# Substitutions in an antibody Fv against a DUF1659 domain

The target is a DUF1659 domain-containing protein from Bacillota.

Target sequence: MPVNAVALNSKLKFQFDGGIDENGKIVTKTKTYSKVKPTATNDDVYAVATSMASMQMLPLVSVRKIEEVELTQE

Starting Fv, numbered sequentially along each chain: VH: EVQLVESGGGVVQPGGSLRLSCAASGFTVLLHLMHWVRQAPGKGLEWVSVILPLTDEAYYADSVKGRFSISRDDSKNSLYLQMNSLRTEDTALYYCAKPGFVENRSTGYYYAYLDVWGQGTTVTVSS VL: QSVLTQPPSASGTPGQRVTISCSGSSSNTGFKAVNWYQQLPGTAPKLLIYSNNKRASGVPDRFSGSKSGTSASLAISGLQSEDEADYYCAASLDGGSFVFGGGTKLTVL

The two are predicted to dock like this:
């Protein structure tokens, strides 16, 4: 009995370097975009994500794609 | 070749509405940040709005926030600006623009510039 | 509020070198990159310089840009009559918006 996997909308989570606070602790700024269409390739998603990073004045540290998959059987 | 063609400008009375269109060719609007910029007669350039790729999230200049709405139709590869509650100070030539960006991987900085512009469409708000 | 200040006008004669300044206020967050646009009479703006000093495709070498701190400059050497236009500096801001300078009308005498 085959199980079908249906991709749901993805999230893109950006982390930016916020420098160091007054106590010497590393500060990060996080920006998350929801409802990213699940059908884009990782190359296309990364290309889009780096252009979206241009909207922030802080240096980009990382970009993560968070995927959700619904499992069904029919 | 990348091209942008605006349309939908016209003359309206204060309080009226107008919908601008920007037809794109040579690239896919869904995969790009897209901007509206305007220029009042005899004045400089003013940024109006941006829409993000893939998410439909949008941002606006304070002068138009709550009155203007940017959108796109992926099937027509087109960008739109719905303008409501128009005021005489909204009188301008309206451009759509496609950005480029500079990537500096050694520092992690990214920043944008407005690369390709359409020829604009004129909006006149007068009694 | 972020502001880019340009002189309202500039002039030169053919063959001369002209510079146009673009200053950010000290209260701004500081601009990482300044772009320059040329607007010929009756036409749309055209990208001239991006990333402070990089020429857009098809832009002649006589156009050059520089940036130091919060100040940027566009230089036009070997001035020609077709350079008569409005010139705008611009920068992207946090949140994805842009700020434009007020523009400089260049007259070629």
């Amino acid at each position: 009995m085959p199980v079908n996997a249906v991709a749901l909308n993805s999230k893109l989570k950006f982390q930016f370097d916020g420098g160091i606070d007054e106590n010497g602790k590393i500060v990060t700024k996080t920006k998350t975009y929801s409802k990213v269409k699940p059908t884009a390739t990782n190359d296309d998603v990364y290309a889009v994500a780096t252009s979206m990073a241009s909207m922030q004045m802080l240096p980009l540290v990382s970009v993560r794609k968070i995927e959700e998959v619904e499992l069904t059987q029919e | 070749e990348v091209q942008l063609v605006e349309s939908g400008g016209g003359v309206v009375q204060p309080g009226g509405s107008l919908r601008l269109s920007c037809a794109a060719s040579g690239f896919t609007v869904l995969l790009h940040l897209m901007h509206w910029v305007r220029q009042a007669p005899g004045k400089g350039l003013e940024w109006v709005s941006v829409i993000l790729p893939l998410t439909d999230e949008a941002y606006y200049a304070d002068s138009v926030k709550g009155r203007f709405s940017i959108s796109r139709d992926d099937s027509k590869n087109s960008l739109y600006l719905q303008m409501n509650s128009l005021r005489t100070e909204d009188t301008a030539l309206y451009y759509c623009a496609k950005p480029g960006f500079v990537e500096n991987r050694s520092t992690g900085y990214y920043y944008a510039y407005l690369d390709v512009w359409g020829q604009g469409t004129t909006v006149t708000v007068s009694s | 509020q972020s502001v880019l200040t340009q002189p309202p006008s500039a002039s030169g004669t053919p063959g001369q070198r002209v510079t146009i300044s673009c200053s950010g206020s000290s209260s701004n967050t500081g601009f990482k990159a300044v772009n320059w646009y040329q607007q010929l009479p009756g036409t749309a703006p055209k990208l001239l310089i991006y990333s402070n000093n990089k020429r857009a495709s098809g832009v002649p070498d006589r156009f050059s840009g520089s940036k130091s701190g919060t100040s940027a400059s566009l230089a036009i050497s070997g001035l020609q009559s077709e350079d008569e236009a409005d010139y705008y500096c611009a920068a992207s801001l946090d949140g994805g918006s842009f700020v434009f300078g007020g523009g400089t009308k260049l007259t070629v005498l």

Every structure and effect described here comes from computational prediction, with nothing measured.

1. The starting Fv is our first template, the best design so far. Its VH Y109 rests on target L58 and P59, and VL G96 forms a backbone hydrogen bond with target M55. Does VH Y109I/VL G96L make it a better binder? No, it is predicted to be a worse one, and the template stays. The candidate cannot be placed reliably on the target, so contacts offer no explanation and neither substitution can be singled out.

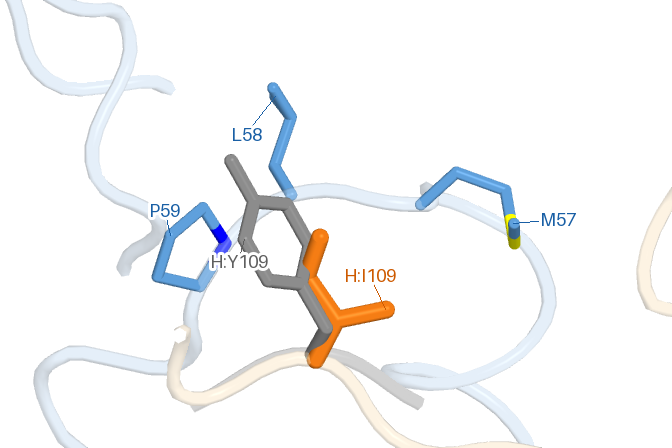
VH Y109I beside target M57, L58 and P59, with the old side chain in gray, the new one in orange and target residues in blue. Each close-up shows one of several predicted models, with close polar atoms joined by dashes; the discussion ignores those that don't recur across predictions.

2. VH F101 lies against S51 and S54 of the target helix, VH Y109 covers target L58 and P59, and VL G30 grazes target M57. What consequence does VH F101W/Y109T with VL G30L have for binding? Essentially none is predicted, and we keep the template. VH W101 contacts target T50 and S51 and hydrogen-bonds to T50, while the shorter VH T109 retains only P59. VL L30 finds no lasting partner. A gain on the helix may offset a loss on the loop that follows it.

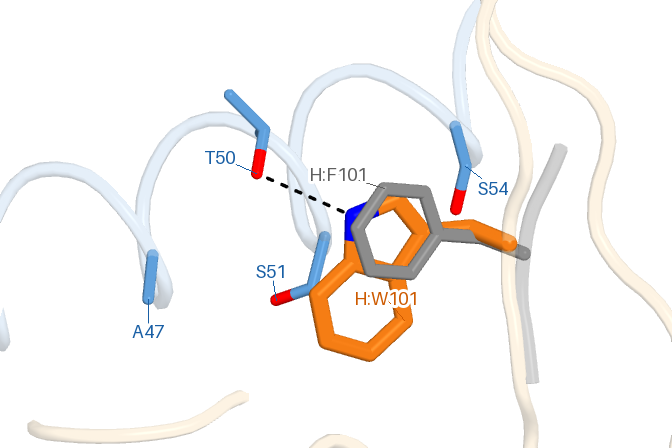
VH F101W near target A47, T50, S51 and S54.

3. VH L54 sits against target V36 and V48, VH Y110 spans target T50, A53, S54 and L60, and VL K32 leans on target M57. If we make VH L54M/Y110F with VL K32R, do we lose affinity? Yes, predicted affinity falls, so the template stands. VH M54 keeps both valines and adds a backbone hydrogen bond to target K37, and VL R32 still meets M57. However, VH F110 no longer reaches A53 or L60, and VH G108 loses its backbone bond to L60. This loosening around target L60 may outweigh the gains.

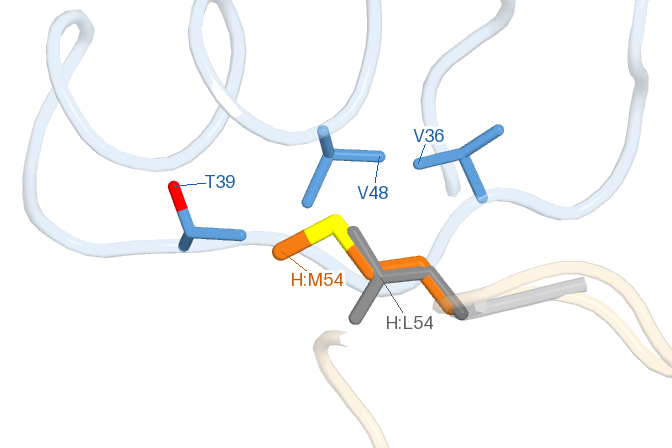
VH L54M near target V36, T39 and V48.

4. VH L52, in CDR-H2, contacts target Y33 and M55, while VH G108, in CDR-H3, makes that backbone bond with target L60. Does the VH L52P/G108A candidate bind more tightly or more loosely than the template? Far more loosely, by prediction, and it is dropped. No dependable complex emerges. Proline restricts the backbone and lacks an amide hydrogen, so it could distort CDR-H2, though the substitutions are not tested apart here.

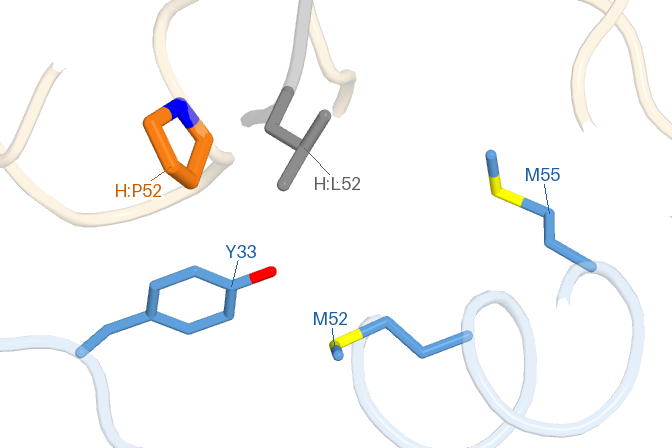
VH L52P near target Y33, M52 and M55.

5. Return to VH L54, on target V36 and V48, and VH Y109, on target L58 and P59. Suppose VH L54F/Y109K were present: would the Fv become a poorer binder? Yes, a poorer one is expected, and the template is unchanged. VH F54 still touches both valines, but VH L31 shifts from target V48 to D44. VH K109 leaves L58 and P59 for target M57, hydrogen-bonding to its backbone, and VL D94 loses a salt bridge to target K29. Uncovering the nonpolar L58 and P59 is one plausible cost, and a bulky ring displacing its neighbor is another.

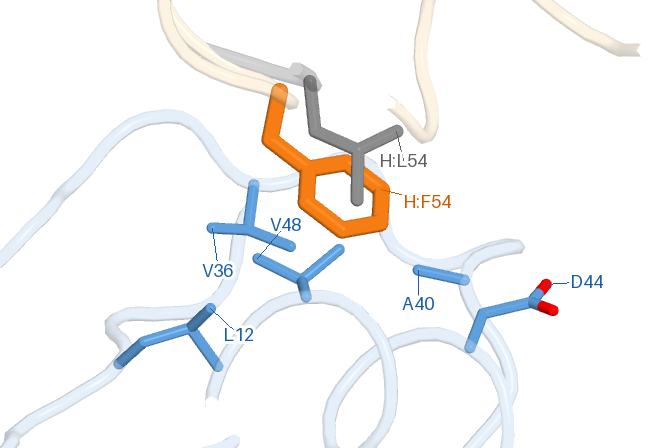
VH L54F near target L12, V36, A40, D44 and V48.

6. Now only VH Y109 changes, giving up the ring that lies on target L58 and P59. Would the VH Y109M candidate outcompete the template for the target? Yes, the prediction says it would, and it becomes the new template. Methionine keeps L58 and P59 and adds target M57, which VH Y111 now touches too. The gain comes despite losing the salt bridge between VL D94 and target K29. A flexible, nonpolar side chain probably follows this hydrophobic loop more closely than a rigid ring does.

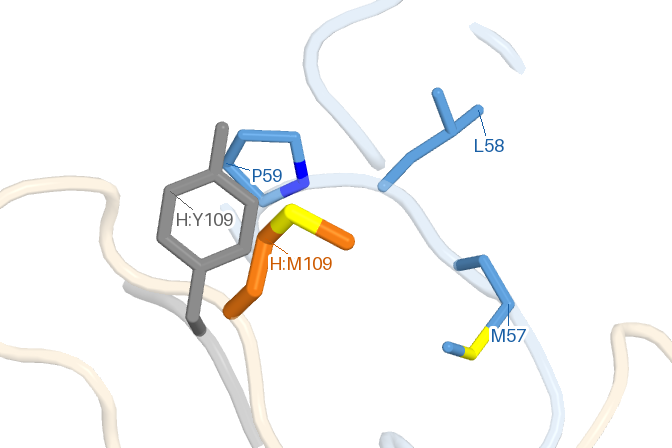
VH Y109M beside target M57, L58 and P59.

7. VH L33 touches target S51 and M55, VH P53 touches target V48 and M52, and VH Y59 touches M55 as well. Does VH L33I/P53L/Y59F make the Fv a better binder? No, a much worse one is predicted, and we set it aside. The model finds no convincing binding arrangement, which leaves the cause open. All the new residues are hydrophobic, suggesting that this face of the helix needs a particular shape as well as nonpolar chemistry.

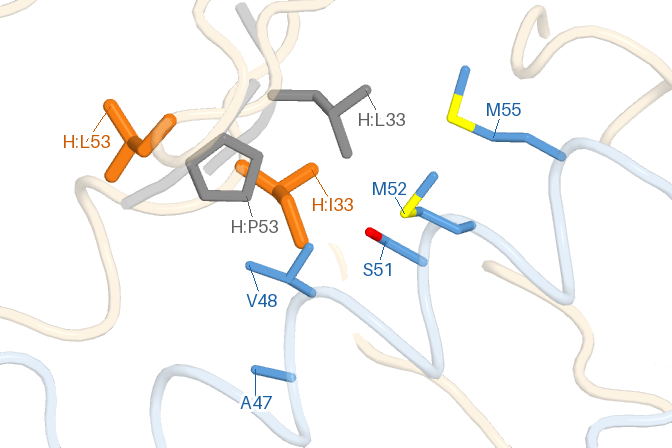
VH L33I/P53L near target A47, V48, S51, M52 and M55.

8. VH G108 holds target L60 through a backbone hydrogen bond. What does VH G108R do to binding? Predicted binding is about the same, so the template keeps its glycine. Arginine preserves the bond and adds no steady contact. Since this interaction uses only main-chain atoms, the position can apparently carry a long, charged side chain with little cost or benefit.

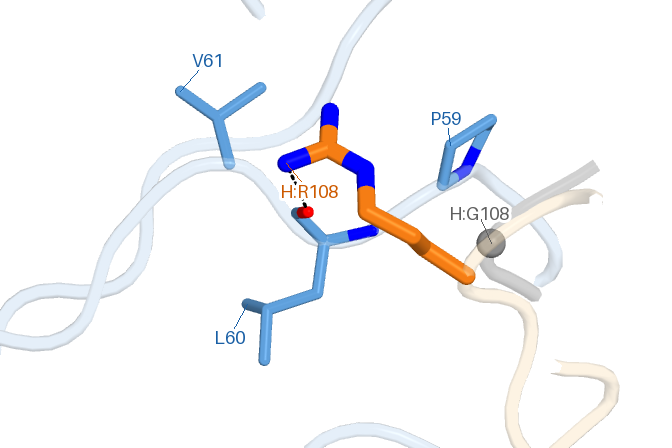
VH G108R near target P59, L60 and V61.

9. VH F101 rests on target S51 and S54, and in the present template VL G96 only brushes target M55. If we make VH F101H/VL G96W, do we lose affinity? Yes, predicted affinity falls steeply, and the candidate is not kept. Its placement on the target is too uncertain for contacts to explain the drop. The result applies to this pair in this template and does not tell us how either residue behaves in other company.

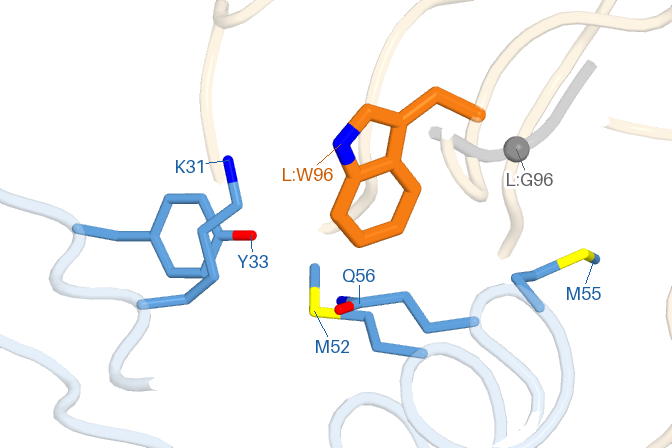
VL G96W near target K31, Y33, M52, M55 and Q56.

10. Take VL G96 alone, with its faint contact to target M55. Does the VL G96D candidate hold the target more tightly or more loosely than the template? More loosely, according to the model, so the template remains. Aspartate contacts target S54 and M55 and hydrogen-bonds to S54, while VH T55 picks up target V36. New contacts need not help: stripping water from a charged group beside a methionine likely costs more than the hydrogen bond repays.

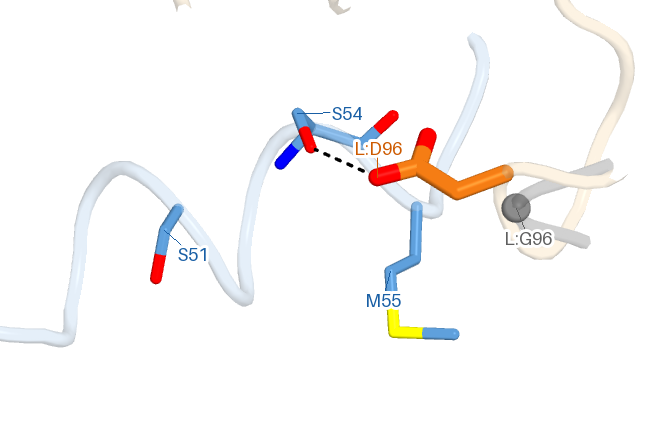
VL G96D near target S51, S54 and M55.

11. VH L33 lies on target S51 and M55, and VH T55 skims target K35 and V36. With VH L33W/T55G, would the Fv become a poorer binder? Yes, it is computed to be poorer, and neither substitution is kept. VH W33 hydrogen-bonds to target S51 and adds M52, VH G55 stays at the margin, and VH D56 engages target K35. Elsewhere, VH L31 leaves target V48, and both VH G108 and VH Y110 release target L60. The large ring may shift the Fv, gaining contacts locally at the expense of CDR-H3.

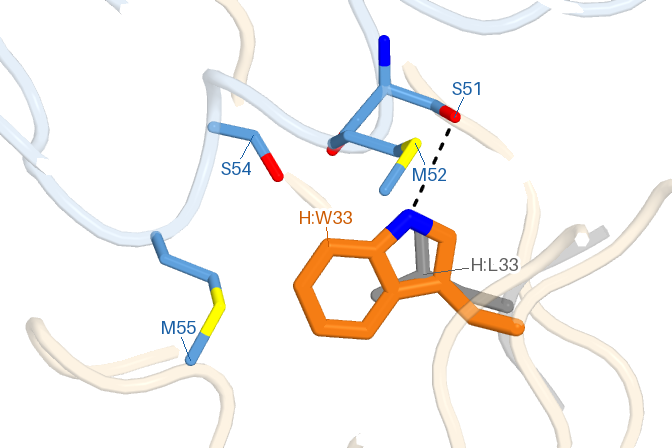
VH L33W near target S51, M52, S54 and M55.

12. In this template VH L54 nestles among target A40, V45 and V48 and makes a backbone bond to target K37. VH A112 and VL L93 make only glancing contact with target S54 and M57, respectively. Would VH L54S/A112L with VL L93V outcompete the template? No, it is predicted to lose by a wide margin, and the template stays. There is no trustworthy complex to inspect. Serine would leave a hydrophobic hollow underfilled, but crowding from VH L112 could also contribute.

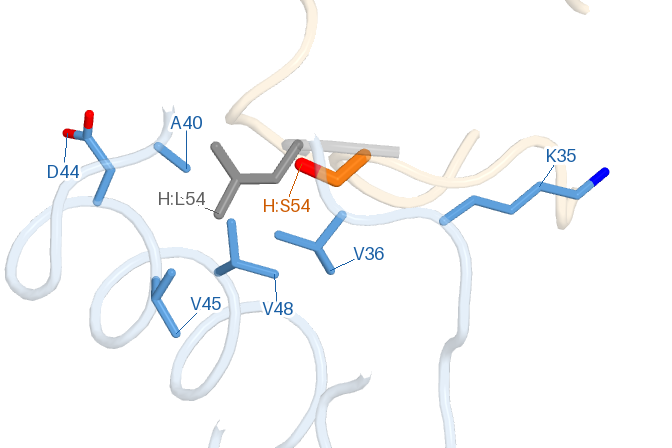
VH L54S near target K35, V36, A40, D44, V45 and V48.

13. VH G108 has its backbone bond to target L60, while VL S92 and VL G96, both in CDR-L3, hardly reach target M57 and M55, respectively. Does VH G108R with VL S92L/G96W make the Fv a better binder? Yes, it is predicted to, and all three substitutions enter the template. VH R108 keeps the bond, VL L92 meets M55 and M57, and VL W96 covers target Y33, M52 and M55. VH L52 and VH Y59 give up M55, so the light chain takes over part of their role. Because VH G108R alone changed little, the likely source is the VL pair burying these methionines. VL G96W also appeared in candidate 9, so its surroundings seem to matter.

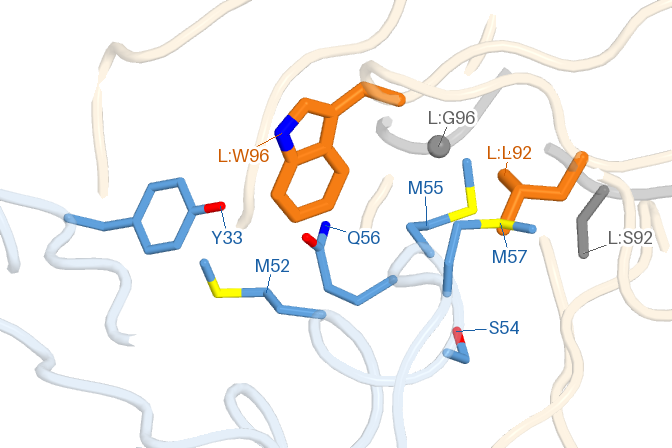
VL S92L/G96W near target Y33, M52, S54, M55, Q56 and M57.

14. VH P99 has no persistent contact with the target, and VH F101 now lies on target T50, S51 and S54. What consequence does VH P99G/F101H have for binding? Predicted binding becomes stronger, and this candidate becomes the template. VH H101 keeps those contacts and adds a hydrogen bond to T50, while VH G99 still makes no steady contact. VH A112 gains target M55, and VH D74 loses its salt bridge to target K37. A polar ring suits a patch of hydroxyl groups, and glycine may let CDR-H3 settle. The histidine and tryptophan of candidate 9 now coexist, so credit cannot go to the histidine alone.

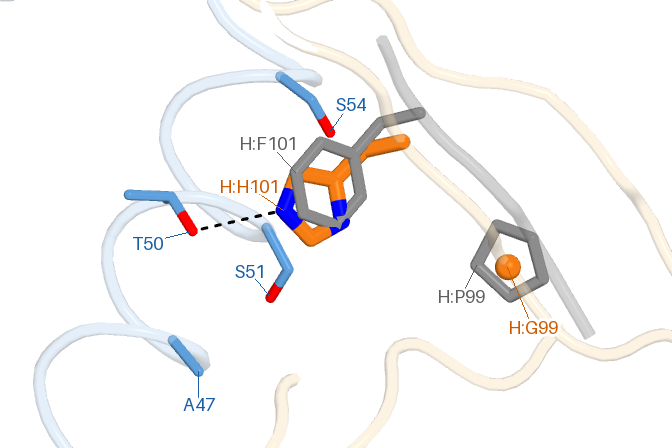
VH P99G/F101H near target A47, T50, S51 and S54.

15. VH L52 touches target Y33, VH L54 fits among target V36, V45 and V48 with a backbone bond to K37, and VH Y111 just reaches target S54. If we make VH L52D/L54F/Y111F, do we lose affinity? Yes, a large loss is predicted, and we retain the template. The candidate has no well-defined position on the target, so any reason is tentative. Aspartate brings charge to a nonpolar contact, and phenylalanine may fit the valine cluster poorly, as it may have in candidate 5.

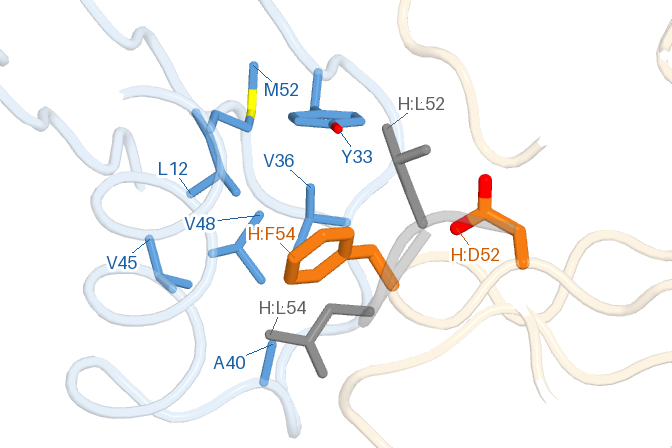
VH L52D/L54F near target L12, Y33, V36, A40, V45, V48 and M52.

16. VH P53 sits on target V48 and M52, and VL W96 spreads over target Y33, M52, M55 and Q56, with a backbone bond to M55. Does the VH P53T/VL W96F candidate bind more tightly or more loosely than the template? Much more loosely, in the prediction, and it is not adopted. VH T53 only skirts the helix, and VL F96 keeps just M55 and Q56. Both lose M52, while other contacts to target Y33, V36 and V48 disappear. The substitutions probably uncover the same hydrophobic patch from two sides, which a new salt bridge from VH E57 to target K31 does not make up for.

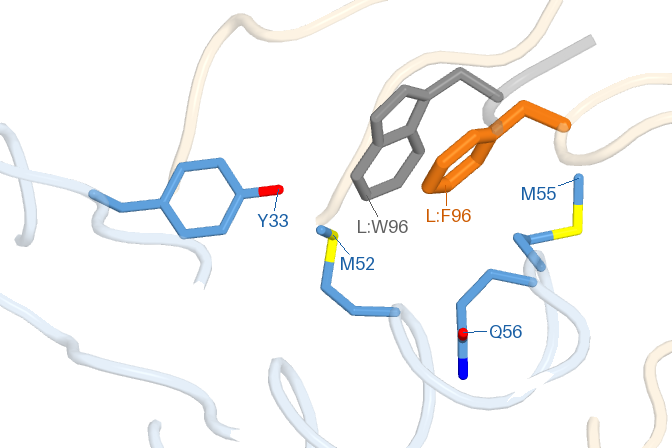
VL W96F near target Y33, M52, M55 and Q56.

The best design overall is candidate 14, which carries VH P99G/F101H/G108R/Y109M and VL S92L/G96W. Its modelled interface is confident, and it is predicted to bind far better than the starting Fv.

Final sequence: VH: EVQLVESGGGVVQPGGSLRLSCAASGFTVLLHLMHWVRQAPGKGLEWVSVILPLTDEAYYADSVKGRFSISRDDSKNSLYLQMNSLRTEDTALYYCAKGGHVENRSTRMYYAYLDVWGQGTTVTVSS VL: QSVLTQPPSASGTPGQRVTISCSGSSSNTGFKAVNWYQQLPGTAPKLLIYSNNKRASGVPDRFSGSKSGTSASLAISGLQSEDEADYYCAALLDGWSFVFGGGTKLTVL

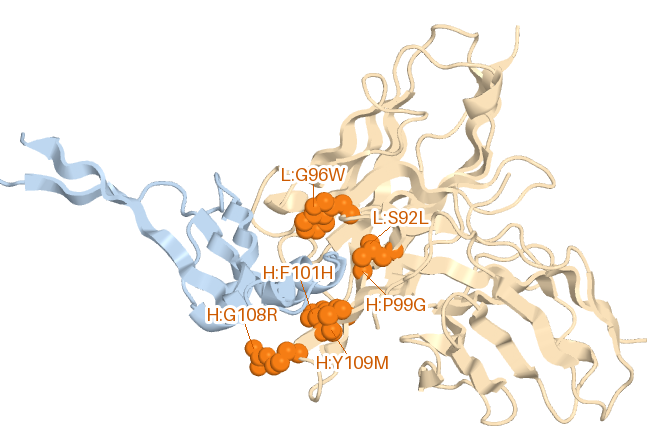
The whole final complex, with the target in pale blue, the binder in pale orange and side chains that differ from the start as orange spheres.

The predictions favor close, nonpolar coverage of the target helix and its flanking loops. VL W96 supplies a broad ring over target Y33, M52 and M55, with VL L92 beside it on M55 and M57. VH L31, L33, L52, P53 and L54 cover the rest of the hydrophobic face, including target V36, V45 and V48. Every candidate that changes VH L33, L52, P53 or L54 fares worse, though always with other substitutions present, so these leucines and the proline look best left in place.

On the target loop from M57 to P59, the predictions favor a flexible hydrophobic residue, VH M109, the only improvement traced to a single substitution. Target T50, S51 and S54 appear to suit a ring that can hydrogen-bond, such as VH H101, here paired with VH G99. Target L60 is held by VH Y110 and the backbone of VH 108, where glycine and arginine serve about equally.

The predictions argue against a negative charge at VL 96, and they suggest avoiding extra bulk at VH 33 or VH 54 and changes that uncover target M52 or release L60. The salt bridges from VL D94 and VH D74 seem expendable. Several effects depend on the accompanying substitutions, so one losing combination is not enough to rule out a residue.